Mutating an antibody Fv against a Shewanella helix-turn-helix protein

The target was an HTH cro/C1-type domain-containing protein from Shewanella, possibly just one domain of it: MSNDVLKNIESLESQLLDSLKQLNEVKSELNRSLYKAKYQSLYEISNTAELGKLLSEFRAKERIEVSDIALHSDASRGTITRVLDDPKGTSIATVISVVEALGGKLCIVK

The starting binder was an antibody Fv, with each chain numbered sequentially: VH: EVQLVESGGGLMRPGGSLKLSCAASGFTFSEYGMSWVRQTPEKRLEWVAYIHYNGKKQYYADTEKGRFTISRDNAKNTLYLQLSSLKIEDTAMYYCVRERRYTRHFLYWGQGTSVTVSS VL: DIKMTQSPSSMYASLGERVTFTCKASQDVDSSVSWFQQRPGKSPKTLIYRADELLDGVPSRFSGSGSGQDYSLTISSLEYEDMGVYFCLQSYDRISTFGGGTKLELK

This is the structural model for those sequences.
């Protein structure tokens, strides 16, 4: 094979690799945008006190009464008050039901 | 604009069954609790049933005694009431009612559908 | 079930008059009371929820008050369009119940 043909092959190979790199970068950006649109109202929670604060903000924003939360979650008003302060020590089943009574959903993102 | 349109009413014999529907538009149906309320020929209002926004909880008036089933299809924006073992006392205008978001306050009423039970 | 008692069953009033409707619950309902107006031949229309919260679009001449077992709806100055039947409702517990209604007629 002549040196000119080999150089042309290497140049085309380099251009293809650059194009694949660009395609992967576009795919990554598209995937990030799709995830962002899917999780528009996603709230990250690092501890139970942050969950309590978030739930209290939901209640205040929607003007939801503690009695409505109690009816919809099958929990006592005292339990609702504790969850809205800090759900530490409250069963996960009860926490899920209070979140749902406030119109929320607990999600795991990995 | 909120719109609630009931249908499926009619003339029935005692012991019969009927399924009422309520088509909802002008709001995000899946965010709201819904109720059925009926008005008797004597003009008394009676709450019949409630269903939570996500369909996971239902409550019924004692007067139906397990004969009625409330359901919803959030994909179709439709509320249902299955009436079974109909009695003359079930004769009424049946209203679909949208509640305040995430609460039990009856804010918007449909036009009603008439159910008549006679022998 | 919590019983809601409205009396009288009907009343007469003149245009411009102050009119007050009353509703008594058989137990404390913690202000979980709503008021509805039904004009002749029409579906009910919500006026008040949570005892004193006026629904958007309802004229400001309507107001609600009360606590515990005793609740009222007031029209500060009666207008012709206010004729109809007024109902209260408790939504305090799982089973909601209406009062029997009070019919308002023009003198």
């Amino acid at each position: 094979m002549s040196n000119d043909v080999l150089k042309n092959i290497e140049s085309l190979e380099s251009q293809l690799l650059d194009s694949l790199k660009q395609l992967n970068e576009v795919k990554s950006e598209l995937n990030r945008s799709l995830y962002k649109a899917k999780y528009q109202s996603l709230y990250e929670i690092s501890n139970t006190a942050e969950l309590g604060k978030l739930l209290s903000e939901f209640r205040a924003k929607e003007r939801i009464e503690v009695s409505d939360i109690a009816l919809h979650s099958d929990a006592s008003r005292g339990t609702i008050t504790r969850v809205l302060d800090d759900p530490k020590g409250t069963s996960i089943a009860t926490v899920i039901s209070v979140v749902e009574a406030l119109g929320g959903k607990l999600c795991i993102v990995k | 604009e909120v719109q609630l349109v009931e249908s499926g009413g009619g003339l029935m014999r005692p012991g019969g069954s009927l399924k009422l529907s309520c088509a909802a538009s002008g709001f995000t149906f899946s965010e709201y609790g819904m109720s059925w309320v009926r008005q008797t020929p004597e003009k008394r209002l009676e709450w019949v049933a409630y269903i939570h926004y996500n369909g996971k909880k239902q409550y019924y008036a004692d007067t139906e005694k397990g004969r009625f089933t409330i359901s919803r299809d959030n994909a179709k924006n439709t509320l249902y009431l299955q009436l079974s073992s109909l009695k003359i006392e079930d004769t009424a205008m049946y209203y679909c009612v949208r509640e305040r978001r995430y609460t039990r306050h009856f804010l918007y009423w449909g036009q009603g559908t008439s159910v008549t039970v006679s022998s | 079930d919590i019983k809601m008692t409205q009396s009288p069953s009907s009343m007469y009033a003149s245009l411009g008059e102050r009119v007050t409707f009353t509703c008594k619950a058989s137990q404390d309902v913690d202000s979980s009371v709503s008021w509805f107006q039904q004009r002749p031949g029409k579906s009910p229309k919500t006026l008040i929820y949570r005892a004193d919260e006026l629904l958007d679009g309802v004229p400001s001449r309507f107001s609600g008050s009360g606590s515990g077992q005793d609740y009222s709806l007031t029209i500060s100055s009666l207008e012709y369009e206010d004729m109809g039947v007024y109902f209260c409702l408790q939504s305090y517990d799982r089973i909601s119940t209406f009062g029997g209604g009070t019919k308002l007629e023009l003198k």

The site spanned target helices and loops from Glu62 to Arg77 and around Glu100 to Gly103. Heavy-chain CDR-H2 lay against target His72, Asp74 and Glu100, and CDR-H3 against Glu62 through Asp68. The light chain formed salt bridges with target Arg63, Glu65 and Arg77.

Every structure and binding effect here came from a prediction model, so each is a plausible estimate and none was measured. Each candidate was built on the incumbent, the best design so far, and compared with it.

The first candidate combined heavy-chain p.Lys57Arg with light-chain p.Ser32His. The lysine had rested on target His72, Ser73 and Asp74, forming a salt bridge with the last, while the serine had no lasting contact. The pair ranked higher and became the incumbent. The arginine kept the bridge and added a hydrogen bond to the target His72 backbone, and the histidine reached target Asp68. Those bonds may have outweighed ones that CDR-H3 lost to target Glu65 and Asp68, though neither mutation could be credited alone.

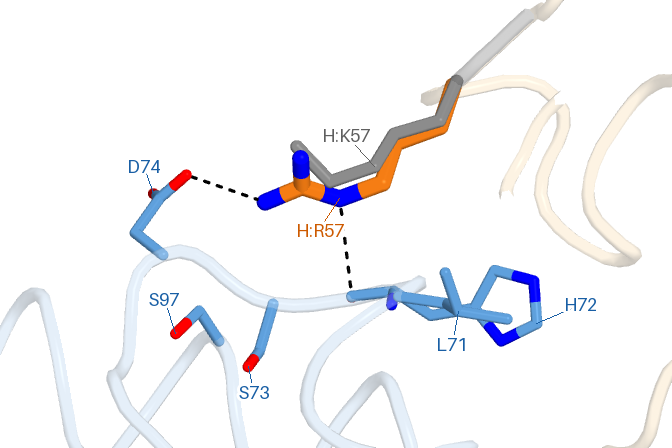
Heavy-chain p.Lys57Arg near target His72, Ser73 and Asp74, with the old side chain gray, the new one orange and target residues blue. These views use one predicted model apiece and draw its polar contacts as dashes; the text counts only contacts that most of the models share.

Next came heavy-chain p.Arg57Phe and p.Thr103Ser, replacing that arginine and a CDR-H3 threonine that lay against target Ile64 and Asp68. This candidate ranked far worse, and the model could not place it reliably. Phenylalanine cannot form a salt bridge and serine lacks threonine's methyl group, so either loss might have been responsible.

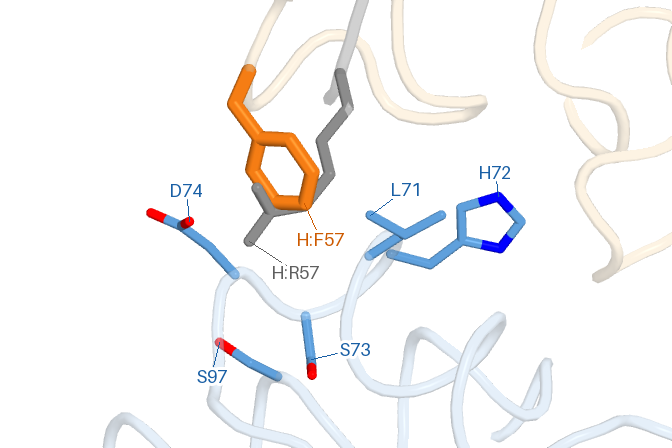
Heavy-chain p.Arg57Phe with target His72, Ser73 and Asp74.

Heavy-chain p.Thr103Asn revisited the threonine, alongside heavy-chain p.Tyr53Phe. The tyrosine had touched target Glu100 and Gly103 and hydrogen-bonded to the Glu100 backbone. Predicted binding was greatly reduced, with no trustworthy arrangement of the complex. Removing the tyrosine's hydroxyl may have mattered, as may putting a more polar side chain beside target Ile64.

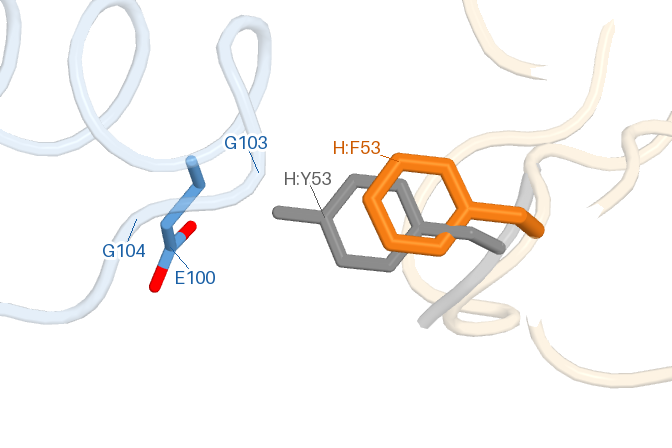
Heavy-chain p.Tyr53Phe beside target Glu100 and Gly103.

Light-chain p.Glu53Asp shortened a CDR-L2 residue that formed a salt bridge with target Arg63. Predicted binding was essentially unchanged, and the incumbent stayed. The aspartate still made the bridge, so the shorter reach apparently sufficed. A new bridge from light-chain Arg94 to target Asp74 brought no evident benefit.

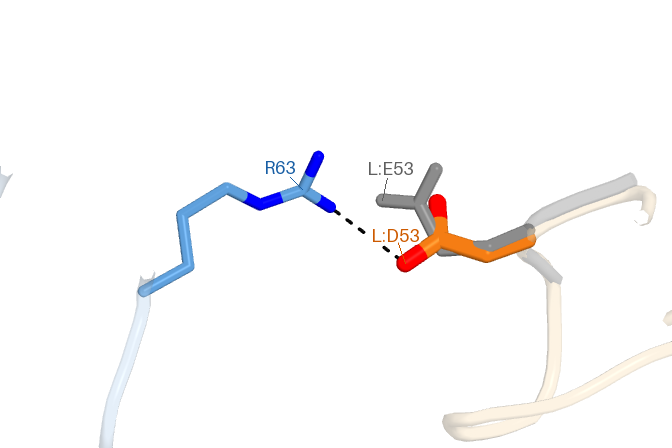
Light-chain p.Glu53Asp opposite target Arg63.

Heavy-chain p.Asn54Arg and p.Arg57Ala moved a positive charge along CDR-H2. The asparagine had only grazed target Glu100, whereas the arginine engaged target His72, Ser73 and Asp74. The candidate ranked much lower, and its position on the target was uncertain. Losing the Asp74 bridge was a plausible cause, although the added arginine could also have interfered.

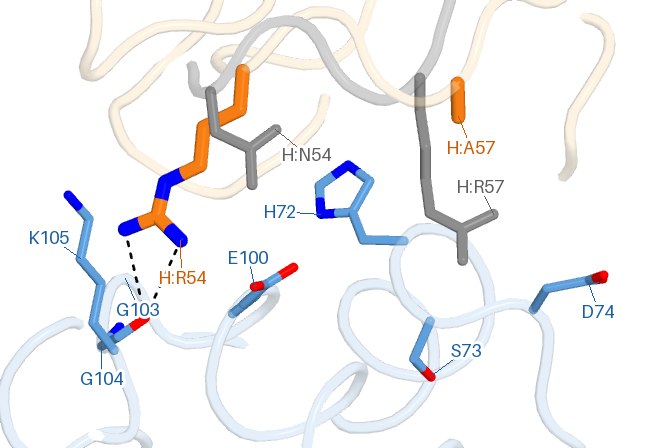
Heavy-chain p.Arg57Ala and p.Asn54Arg with target His72, Asp74 and Glu100.

Heavy-chain p.Arg100His replaced a CDR-H3 arginine that hydrogen-bonded to the target Glu62 backbone while sitting near the like charge of target Arg63. Computed binding went down. The histidine made no persistent contact, heavy-chain Arg101 lost its bridge to target Glu62, and heavy-chain Tyr53 and Tyr102 left target Gly103. The arginine's backbone bond probably helped position its neighbors, which was worth more than any repulsion cost.

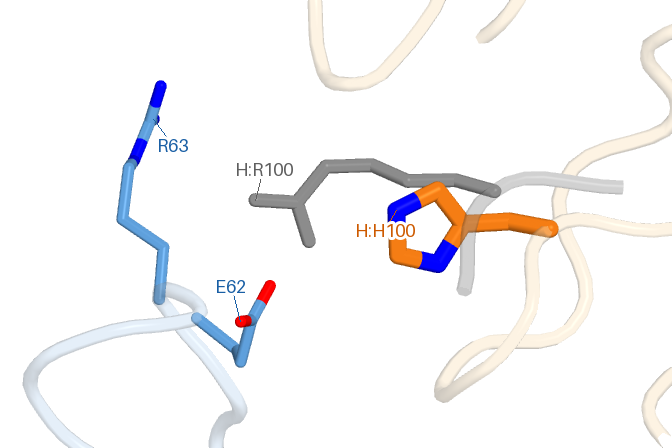
Heavy-chain p.Arg100His near target Glu62 and Arg63.

In CDR-H2, heavy-chain p.His52Met changed a residue that leaned on target His72. This candidate was predicted to bind more tightly and took over as the incumbent. Methionine touched the same residue, so the contacts alone did not explain the gain. A flexible, nonpolar side chain may have fitted the target's ring better, without burying polar atoms.

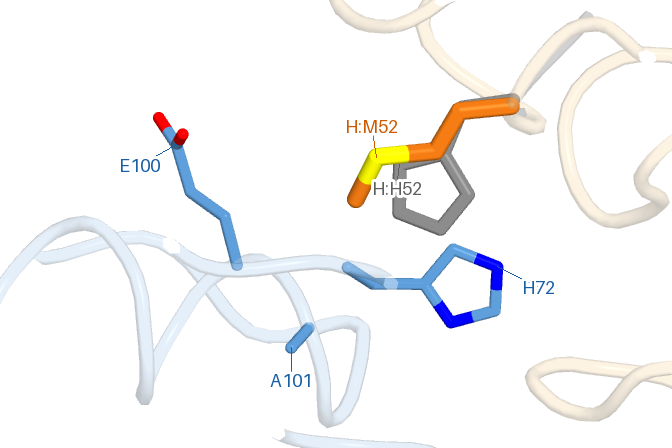
Heavy-chain p.His52Met among target His72, Glu100 and Ala101.

Heavy-chain p.Arg57Lys restored the original residue in place of the arginine spanning target His72, Ser73 and Asp74. The ranking hardly moved, and arginine was retained. Lysine kept the Asp74 bridge and the packing against His72, but lost the backbone bond and the Ser73 contact. Positive charge thus seemed to be the main requirement, hinting that the first candidate's gain owed more to light-chain His32.

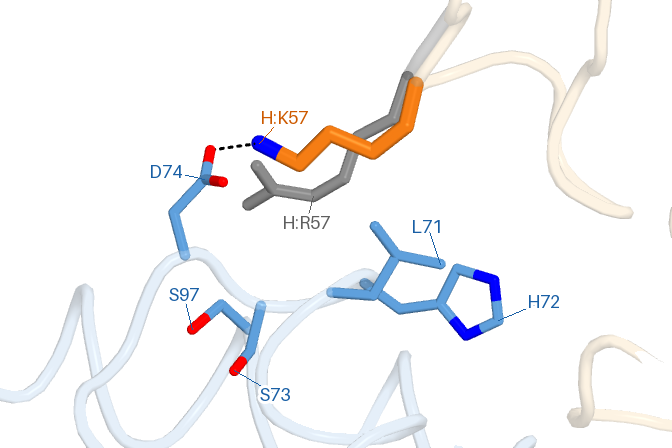
Heavy-chain p.Arg57Lys beside target His72, Ser73 and Asp74.

The same exchange was made in CDR-H3 with heavy-chain p.Arg104Lys, where the arginine now lay against target Leu71. This ranked about level with the incumbent and was not adopted. Lysine made the same contact, presumably because both side chains offer a long hydrocarbon stem to a leucine.

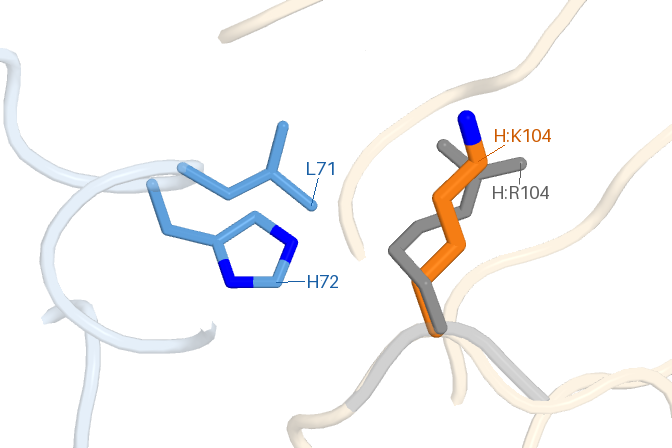
Heavy-chain p.Arg104Lys next to target Leu71 and His72.

Heavy-chain p.Tyr50Trp and p.Tyr102Phe altered two aromatic residues. The first had packed against and hydrogen-bonded to target His72, and the second had nestled among target Glu62, Ile64, Leu102 and Gly103. Computed binding held steady, leaving the incumbent in place. Tryptophan kept the packing without the bond, and phenylalanine kept all its predecessor's contacts. The rings appeared to matter more than the hydroxyls, although new packing by heavy-chain Met52 and Arg100 could have masked a loss.

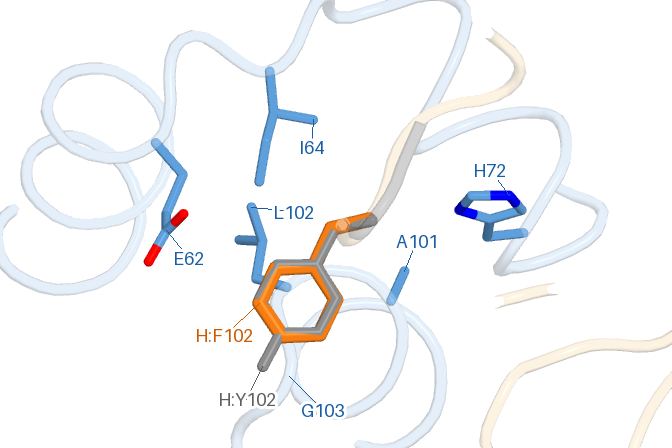
Heavy-chain p.Tyr102Phe with target Glu62, Ile64, Leu102 and Gly103.

Heavy-chain p.Tyr59Gln was paired with light-chain p.Arg50Ser. The tyrosine had hydrogen-bonded to the target Leu71 backbone, and the arginine had formed a salt bridge with target Glu65. Predicted binding was about the same, and neither was kept. Glutamine preserved the backbone bond, while serine only brushed Glu65. Light-chain Asp30 no longer sat near that glutamate, so relief of repulsion may have offset the missing bridge.

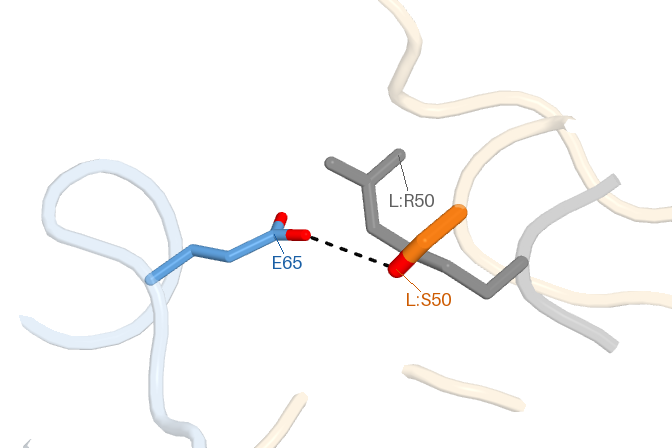
Light-chain p.Arg50Ser facing target Glu65.

Heavy-chain p.Arg100Ala trimmed the arginine that, in this incumbent, hydrogen-bonded to the backbones of target Glu62 and Arg63. The result ranked lower. Alanine had no stable hold on the target, and the bridge from heavy-chain Arg101 to target Glu62 disappeared again. Together with the histidine result, this suggested that a long hydrogen-bond donor anchored this end of CDR-H3.

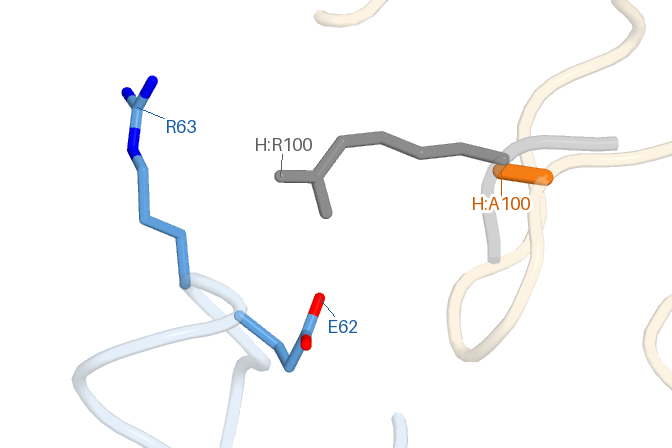
Heavy-chain p.Arg100Ala near target Glu62 and Arg63.

Light-chain p.His32Trp and p.Tyr92Glu came together. The histidine was by then hydrogen-bonding to target Glu65 and Ser67, and the tyrosine lightly touched target Leu71 and Arg77. The candidate was predicted to bind more weakly. Tryptophan kept the Ser67 bond but merely packed against Glu65 and Asp68, the new glutamate formed no bridge to Arg77, and heavy-chain Tyr102 lost target Leu102. A bulky ring or an extra negative charge may have suited this acidic stretch poorly.

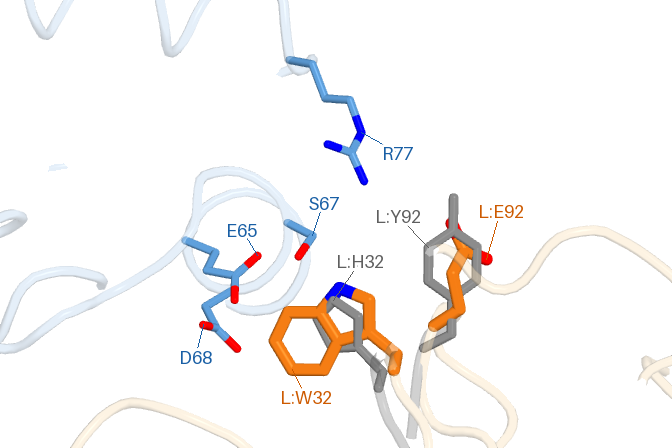
Light-chain p.His32Trp and p.Tyr92Glu with target Glu65, Ser67, Asp68 and Arg77.

Heavy-chain p.Tyr102Arg, made with light-chain p.Glu53Leu, replaced the ring among target Glu62, Ile64, Leu102 and Gly103. The light-chain glutamate had only slight contact with target Arg63 at this stage. Predicted binding was reduced. The arginine kept the other contacts but lost Glu62, heavy-chain Arg101 lost its bridge there, and the leucine made no lasting contact. Since phenylalanine had been tolerated, a charge in this largely nonpolar spot was a likely culprit, though it was not tested alone.

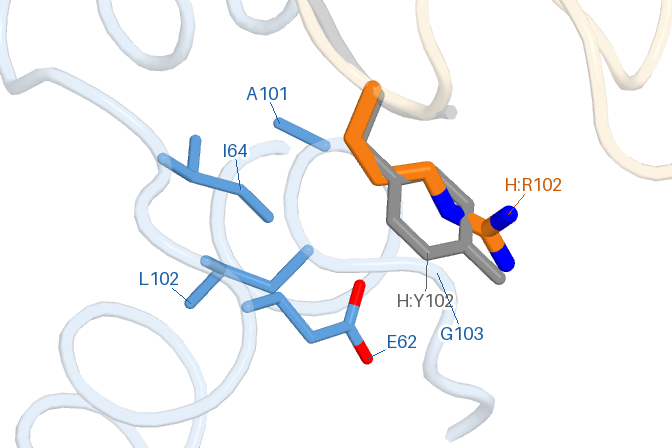
Heavy-chain p.Tyr102Arg among target Glu62, Ile64, Leu102 and Gly103.

Light-chain p.Tyr49Gln and p.Arg50Phe changed a framework tyrosine that skimmed target Arg63 and the arginine that bridged to target Glu65. Computed binding fell. Glutamine lost steady contact, and phenylalanine lay against Arg63 and Glu65. The earlier serine had given up the same bridge without apparent harm, so a hydrophobic ring against charged residues, or loss of the tyrosine, seemed the better explanation.

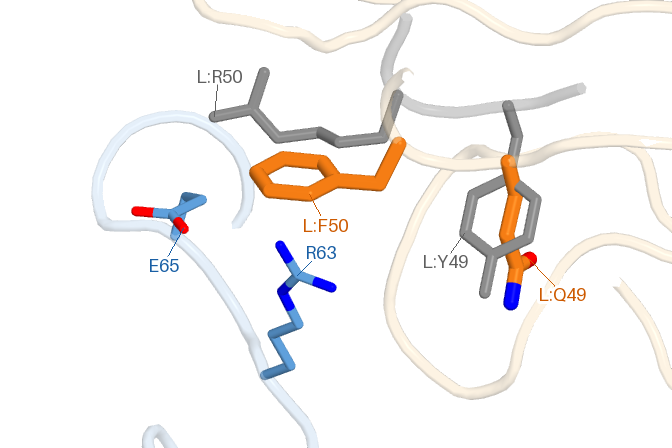
Light-chain p.Arg50Phe and p.Tyr49Gln near target Arg63 and Glu65.

Heavy-chain p.His105Tyr was combined with light-chain p.Asp93Thr. The histidine no longer had a regular target contact, and the aspartate just reached target Leu71. This candidate ranked better, and both mutations passed into a new incumbent. The tyrosine grazed target Glu65 and Asp68 and the threonine grazed Leu71, while light-chain Arg94 gained a hydrogen bond to the Leu71 backbone and heavy-chain Thr103 left target Ile64. Such faint direct contacts suggested an indirect benefit, perhaps from that new bond or from removing a negative charge near an acidic surface.

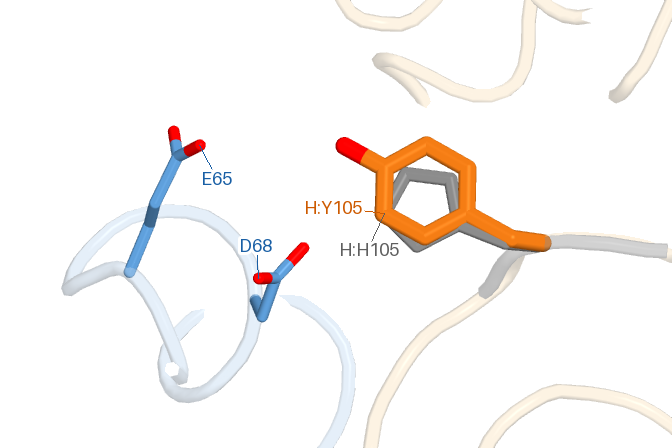
Heavy-chain p.His105Tyr near target Glu65 and Asp68, with the old binder laid onto the new pose.

Heavy-chain p.Gln58Lys changed a residue with no steady target contact, and light-chain p.Arg94Lys replaced the arginine that now packed against target Leu71 and bonded to its backbone. The pair ranked much the same and was set aside. The heavy-chain lysine found no partner, and the light-chain one kept only a faint touch on Leu71. This cast doubt on the backbone bond as the source of the preceding gain.

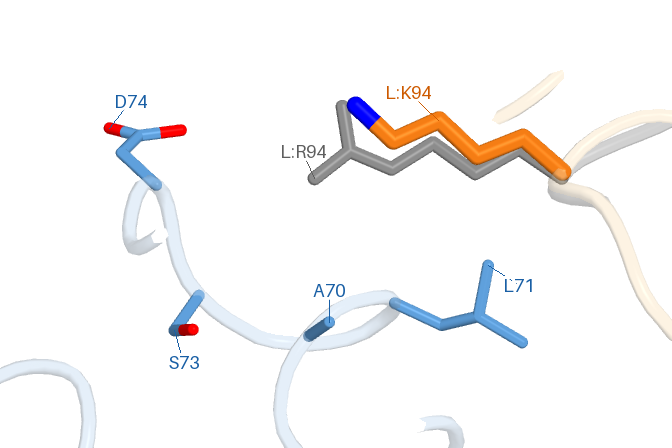
Light-chain p.Arg94Lys with target Ala70, Leu71 and Asp74.

Light-chain p.Arg94Lys was also tried with light-chain p.Ser31Lys, again replacing the arginine on target Leu71 along with a residue lacking regular contact. Predicted binding showed no real change, and the incumbent stood. Light-chain Lys31 did not engage the target, Lys94 only brushed Leu71, and heavy-chain Arg104 lost its packing there. Added charge without a partner apparently achieved little.

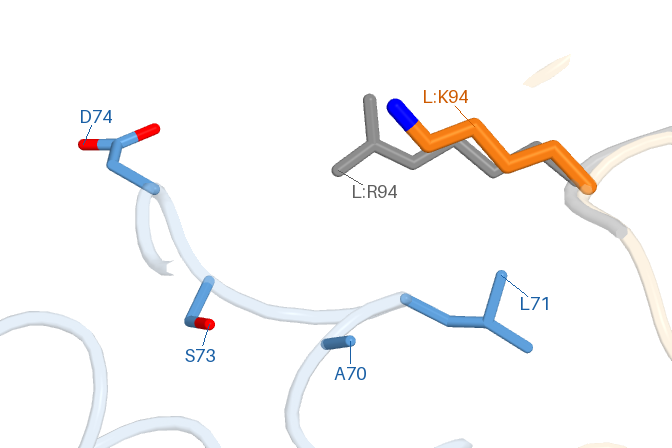
Light-chain p.Arg94Lys beside target Leu71, Ser73 and Asp74.

The best design therefore carried heavy-chain p.His52Met, p.Lys57Arg and p.His105Tyr with light-chain p.Ser32His and p.Asp93Thr. It ranked far higher than the starting binder, and its interface was predicted with confidence.

Its sequence was: VH: EVQLVESGGGLMRPGGSLKLSCAASGFTFSEYGMSWVRQTPEKRLEWVAYIMYNGKRQYYADTEKGRFTISRDNAKNTLYLQLSSLKIEDTAMYYCVRERRYTRYFLYWGQGTSVTVSS VL: DIKMTQSPSSMYASLGERVTFTCKASQDVDSHVSWFQQRPGKSPKTLIYRADELLDGVPSRFSGSGSGQDYSLTISSLEYEDMGVYFCLQSYTRISTFGGGTKLELK

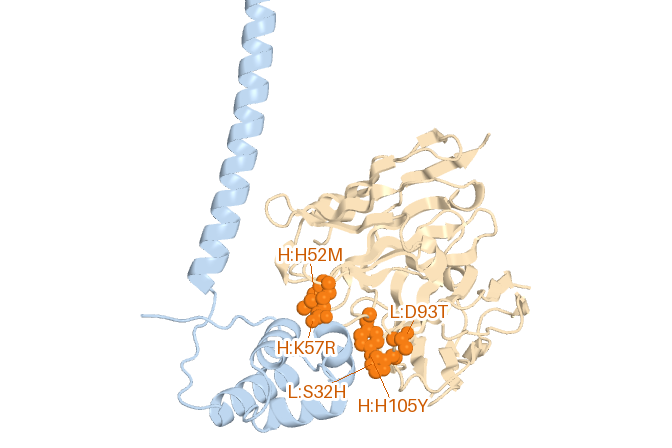
The whole final complex, with the target pale blue, the binder pale orange and side chains that differ from the start as orange spheres.

Overall, the predictions favored a binder whose heavy-chain loops carried the interface. Around target His72, they favored an aromatic ring at heavy-chain 50 and methionine at 52, with arginine or lysine at 57 to meet target Asp74. Heavy-chain Tyr53 and Lys56 held target Glu100, and either tyrosine or glutamine at heavy-chain 59 bonded to the target Leu71 backbone. At target Glu62 and the adjoining nonpolar patch, the predictions preferred heavy-chain Arg100, an intact salt bridge from Arg101 and a ring at 102. Light-chain His32 suited the polar stretch around target Ser67 and Asp68, while heavy-chain Tyr105 and light-chain Thr93 were favored as a pair.

The clearest thing to avoid was shortening heavy-chain Arg100. The other warnings came from paired mutations and were less certain: removing the charge at heavy-chain 57, replacing heavy-chain Tyr53 or Thr103, putting a charge at heavy-chain 102, and introducing large hydrophobic rings beside target Glu65.